Scientist: The target is small ribosomal subunit protein bS6 from Actinomycetota: MRHYELMVILDPSLDERTVAPSLENFLNVIRNDGGSVEKVDVWGRRRLAYEIDKQAEGIYVVLDLNSEPASVKELDRQLNLNETVLRTKVLRRVVEPRKAARVARAAAKAKNRPEASV

The starting minibinder is: SEEALEAREERLDERISGINRMLRFERLELRDHRAAGAPSSVIRGFENMIAQLESILAQVQSELAAVDAALQ

Predicted starting complex, target first:
């Protein structure tokens, strides 16, 4: 299993509230192969870097996945067959700059207690 | 108050994290579109978006530094 981030840009005419539910059937590709969906992060409507299908905006969603490479590739393939999907991008990531600065600061505060004689 | 500054610090950290994630995607997109020989208008679109994100990131990082200094 490896960590993936999958950016999905969807048709801007969709209701943002229905985006996460509409992706659930696709995400079963990951779950059925023993992977997990760690987060579905709906960022909302954003301007595109370039026009796609005459759209200047899209709904951006980032999926945090723990998956086999083949499962992410199949998920990506299925998404790109869907007419409401404008674009996808897969990035393989080690989960590193997750809240790292805040987590490190919180841990440092905990260690600064008076009895922390190390 | 120190509690208000800590709450603002948390929000700024979250915003920086989101901006950095978006920059990772857009920089990868730019790299791949360049390699594919995309039209110059597409390349400029990614370059402009990245420049905007970098400008916002620098401003938020400056705000965070001021908050952190106030918490010292």

Colleague: All structures and outcomes here come from computation, not experiment.

Scientist: How does predicted affinity change with F25Y?

Colleague: It holds about steady, so the starting design remains our template, the best design so far. In the binder's first helix, F25 rests against target E5, M7, V62, K89 and L91. Tyrosine keeps M7 and K89 and trades the others for I9, suggesting that either ring suits this largely hydrophobic patch of sheet.

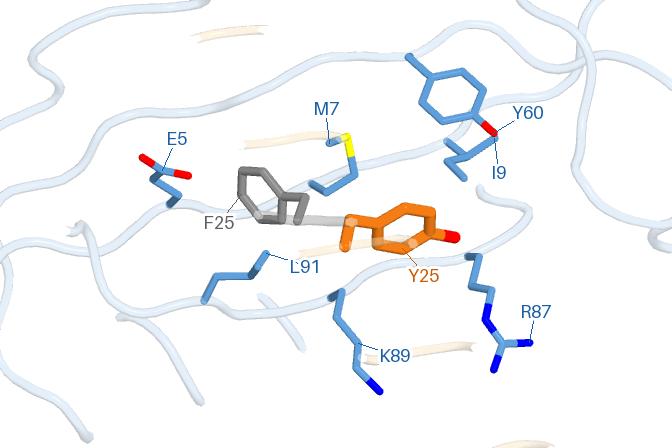
F25Y near target M7, I9 and K89, with the old side chain gray, the new one orange and target residues blue. In every panel, a dashed line is a polar contact in that particular model; the text follows the consensus of the predictions, so the two can differ.

Scientist: What's the verdict on R21H, M22E and G45Y together?

Colleague: Very unfavourable, with far weaker predicted binding. Binder R21 forms salt bridges with target E5, D41 and D64, M22 lies against target W43 and R46, and G45 grazes target A49. Losing charge pairing and packing while adding bulk could all hurt, but the mutant can't be placed reliably and no single mutation can be blamed.

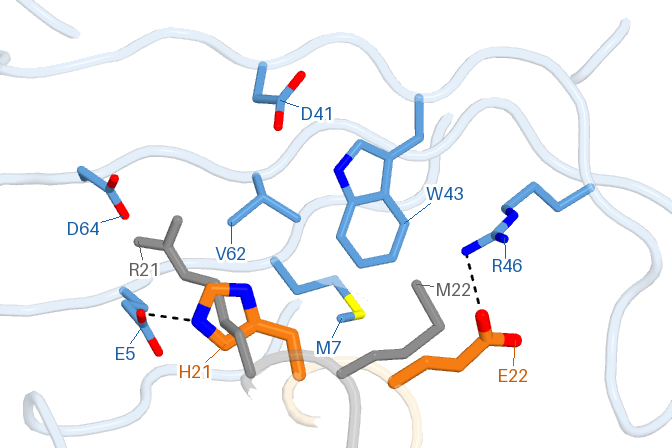
R21H and M22E near target E5, D41, W43, R46 and D64.

Scientist: Do E9I, E10D and E14L make a better binder?

Colleague: No, it's predicted to be much the same. Isoleucine can't keep binder E9's salt bridge to target R105, and positions 10 and 14 lose touch with target R102. A new bridge from binder E29 to target K89 may compensate.

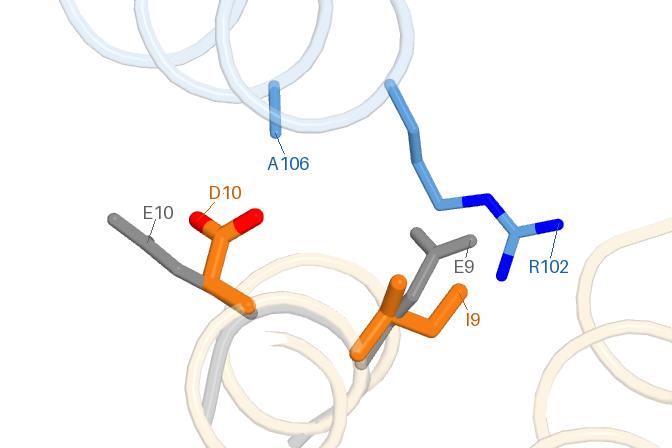
E9I and E10D near target R102 and A106, with the old binder overlaid on the new pose.

Scientist: What should we expect from E14N alone?

Colleague: Binding is likely comparable to the template's. Binder E14 only brushes target R102, and asparagine makes no lasting contact, so there seems little to lose.

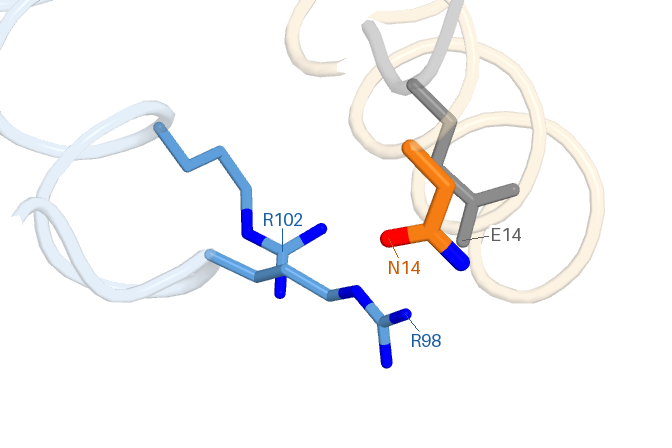
E14N near target R98 and R102.

Scientist: What happens to predicted affinity with M49Y?

Colleague: It falls. M49, in the binder's second helix, nestles against target loop residues L48 and A49. A rigid ring may fit less well than flexible methionine, though the mutant's placement is too uncertain to tell.

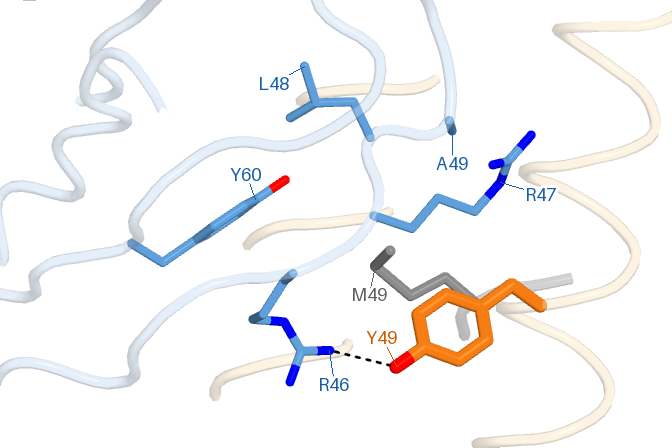
M49Y near target R47, L48 and A49.

Scientist: What's the verdict on combining E14N, S17D and F25Y?

Colleague: Favourable: predicted binding improves, and this becomes the template. Binder Y25 again meets target M7, I9 and K89, while N14 and D17 have no steady partners. Elsewhere, binder R24 gains packing with target L91 and M49 with target R47, though losses include binder E9's bridge to target R105. This comparison can't credit any one mutation.

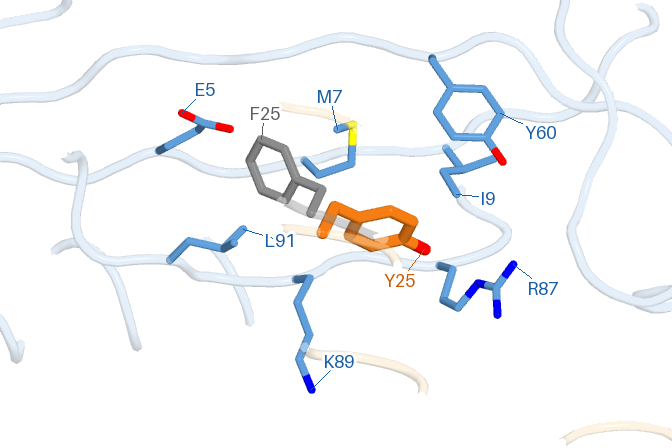
F25Y in the combined mutant, near target M7, I9 and K89.

Scientist: Does reverting with Y25F make a better binder?

Colleague: No, it's predicted to be a worse one, so Y25 stays. Phenylalanine recovers target E5, V62 and L91 but gives up I9, and binder R21 loses its packing against target W43. Tyrosine thus helps alongside binder N14 and D17, despite being neutral earlier. The contacts don't explain that dependence.

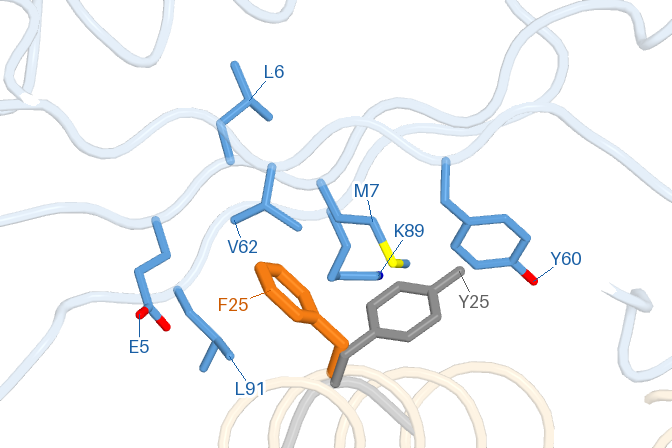
Y25F near target E5, M7, V62, K89 and L91.

Scientist: How is E26N expected to compare with the template?

Colleague: Binding is likely much improved, and we carry it forward. Binder E26 only skims target A49 and Y60, and asparagine skims just A49. Binder E9 regains its bridge to target R105, and binder H33 trades a hydrogen bond for packing at target Y50. Removing a charge beside nonpolar groups may make it cheaper to shed water, but these small contact changes don't explain so large a gain.

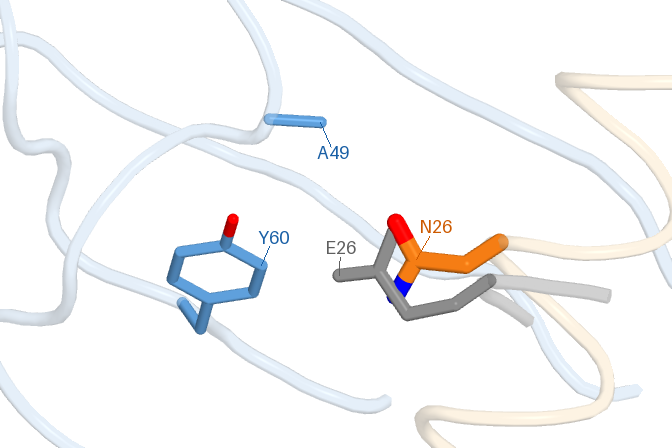
E26N near target A49 and Y60.

Scientist: Describe the change in predicted affinity with D68E.

Colleague: It hardly moves, so we keep D68. Near the end of the binder's second helix, aspartate scarcely reaches target R98, whereas the longer glutamate forms a salt bridge. Binder D17, which in this template contacts target K99, loses its packing there, perhaps offsetting the gain.

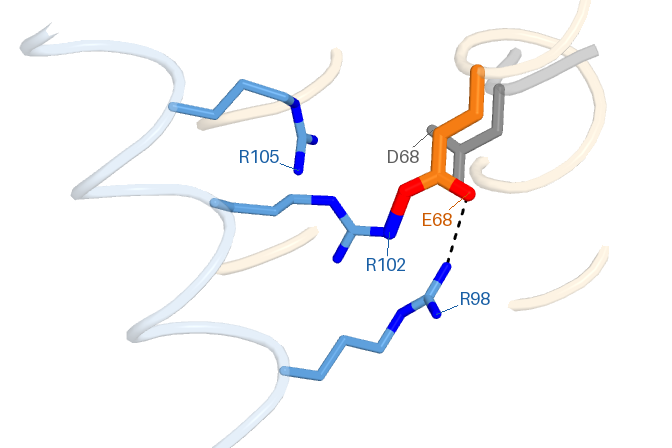
D68E near target R98, R102 and R105.

Scientist: And the verdict on R24F?

Colleague: Unfavourable, with weaker predicted binding. Binder R24 pairs with target E5 and leans on V94. Phenylalanine finds target L91 instead, and binder E6's bridge to target K109 also goes. Hydrophobic contact apparently can't replace the charge pairing here.

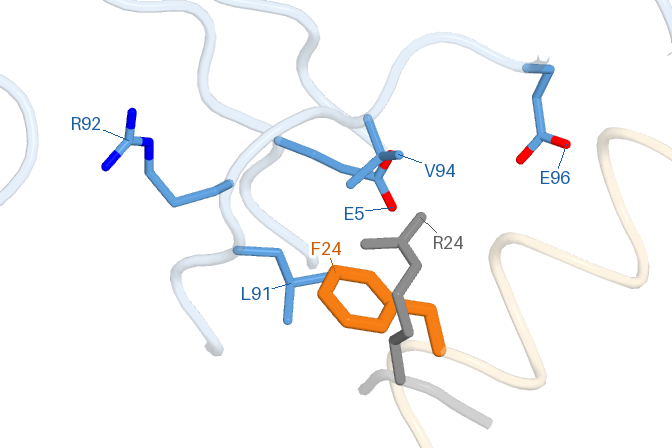
R24F near target E5, L91 and V94.

Scientist: Does D32K improve the binder?

Colleague: No, modelled binding is worse. Binder D32 forms a salt bridge with K89 on a target strand, while lysine makes only glancing contact. Replacing an attraction with a like charge probably accounts for the drop, although binder R24 also loses its bridge to target E5.

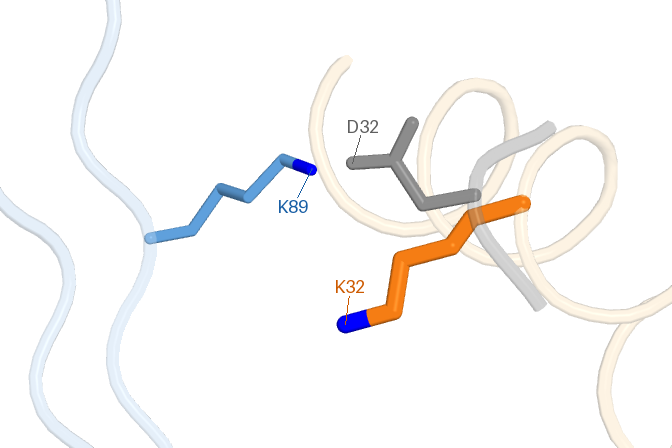
D32K beside target K89.

Scientist: What's the expected outcome of D13E?

Colleague: Likely comparable to the template, which stays. Binder D13 bridges to R98 and R102 on a target helix. Glutamate keeps the R102 bridge and lies against R98, so either acid seems to suit this basic surface.

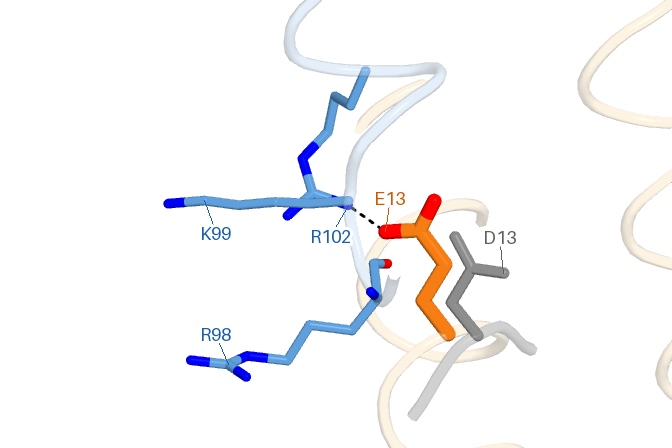
D13E near target R98, K99 and R102.

Scientist: How does predicted affinity respond to M49E?

Colleague: It drops. In this template, binder M49 sits against target R47 and A49. Glutamate only grazes those and R46, forming no salt bridge despite the nearby arginines. It probably sacrifices nonpolar packing for little return.

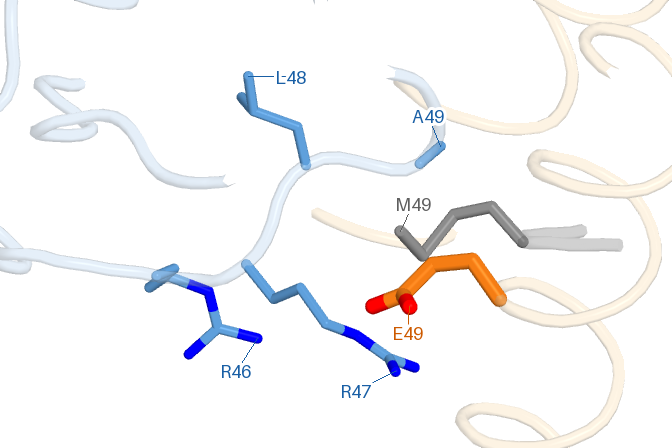
M49E near target R46, R47 and A49.

Scientist: What's the call on D32E?

Colleague: Neutral. Predicted binding is essentially unchanged, and D32 stays. Glutamate preserves the salt bridge to target K89. Taken with the lysine mutant, this suggests that charge matters more than length here.

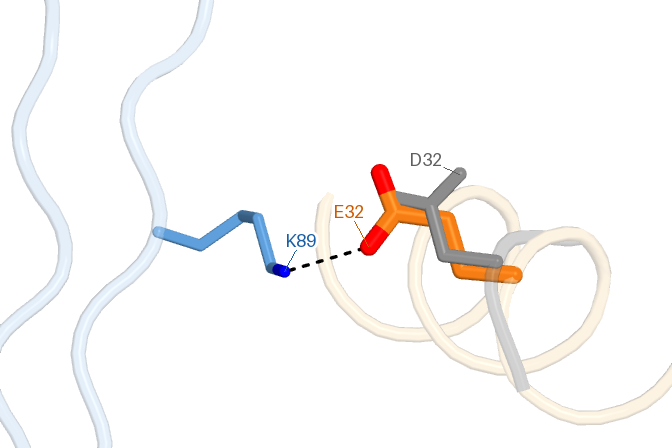
D32E beside target K89.

Scientist: Does M49G make it a better binder?

Colleague: No, the prediction is a worse one. Glycine has no side chain to replace methionine's contacts with target R47 and A49, and it may loosen the binder's helix. With tyrosine and glutamate also worse, the site seems to prefer a flexible, nonpolar side chain.

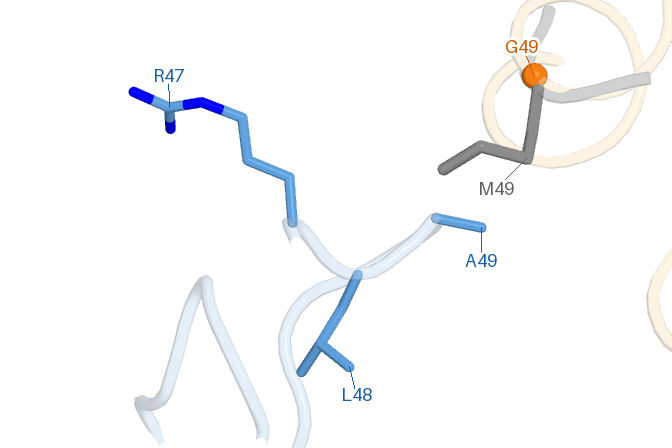
M49G near target R47, L48 and A49.

Scientist: Report the expected outcome of Y25D.

Colleague: Binding is likely far weaker than the template's. Binder Y25 covers target M7, I9 and K89, whereas aspartate would bring a short, charged group to a largely hydrophobic patch. That explanation is an inference, since no dependable bound arrangement emerges.

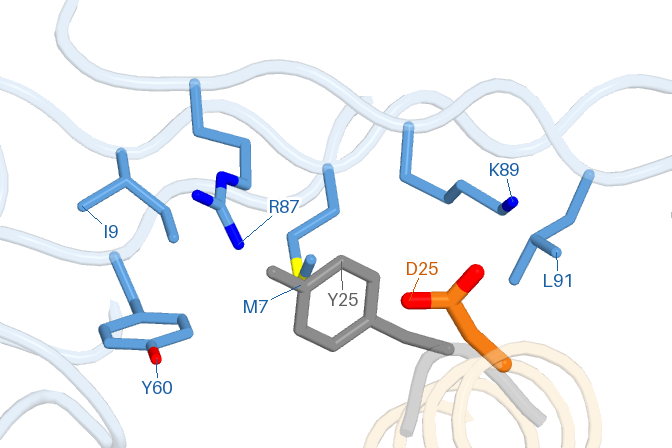
Y25D near target M7, I9 and K89.

Scientist: What does F46I do to predicted affinity?

Colleague: It rises, and the mutant becomes the template. In the binder's second helix, F46 contacts target A49 and Y50, while isoleucine keeps only Y50. Binder E29 and H33 gain hydrogen bonds to that tyrosine, and E29 also settles against target R87. The smaller side chain may let its neighbours approach the target more favourably.

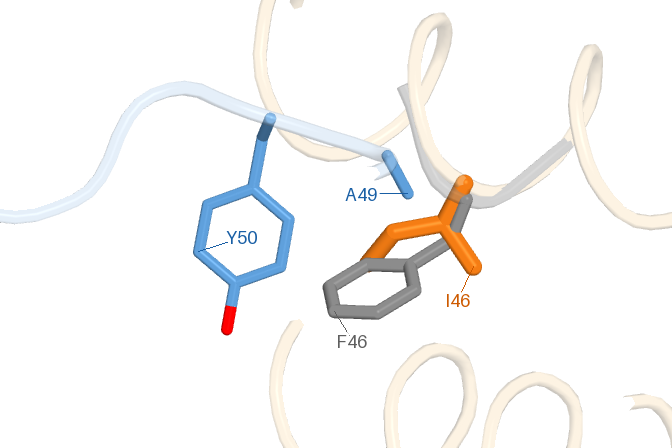
F46I near target A49 and Y50.

Scientist: Which design is best overall?

Colleague: The one carrying E14N, S17D, F25Y, E26N and F46I. It's predicted to bind far better than the start, with a confidently modelled interface. Its sequence is: SEEALEAREERLDNRIDGINRMLRYNRLELRDHRAAGAPSSVIRGIENMIAQLESILAQVQSELAAVDAALQ

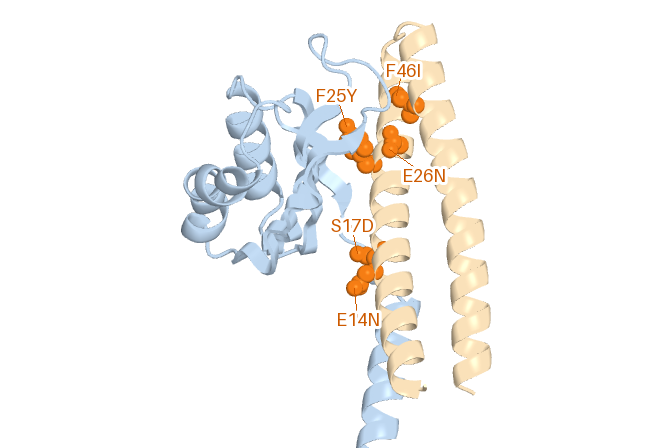
The final complex, with the target pale blue, the binder pale orange and side chains that differ from the start as orange spheres.

Scientist: So what does this target want from a binder?

Colleague: The predictions favour an aromatic ring at binder position 25 against target M7, I9 and K89, preferably tyrosine when N14 and D17 are present. Around it they favour complementary charges: arginines at binder 21 and 24 facing target E5, and acids at 29 and 32 facing target R87 or K89. Acids at binder 6, 9, 13 and 68 meet the target's basic helix, though the changes tried at 9, 13 and 68 make little difference.

Along the target's A49 and Y50 loop, they favour methionine at binder 49, isoleucine over phenylalanine at 46, and neutral asparagine over glutamate at 26. The changes to avoid are aspartate at 25, phenylalanine at 24, lysine at 32, tyrosine, glutamate or glycine at 49, and the combination of R21H, M22E and G45Y.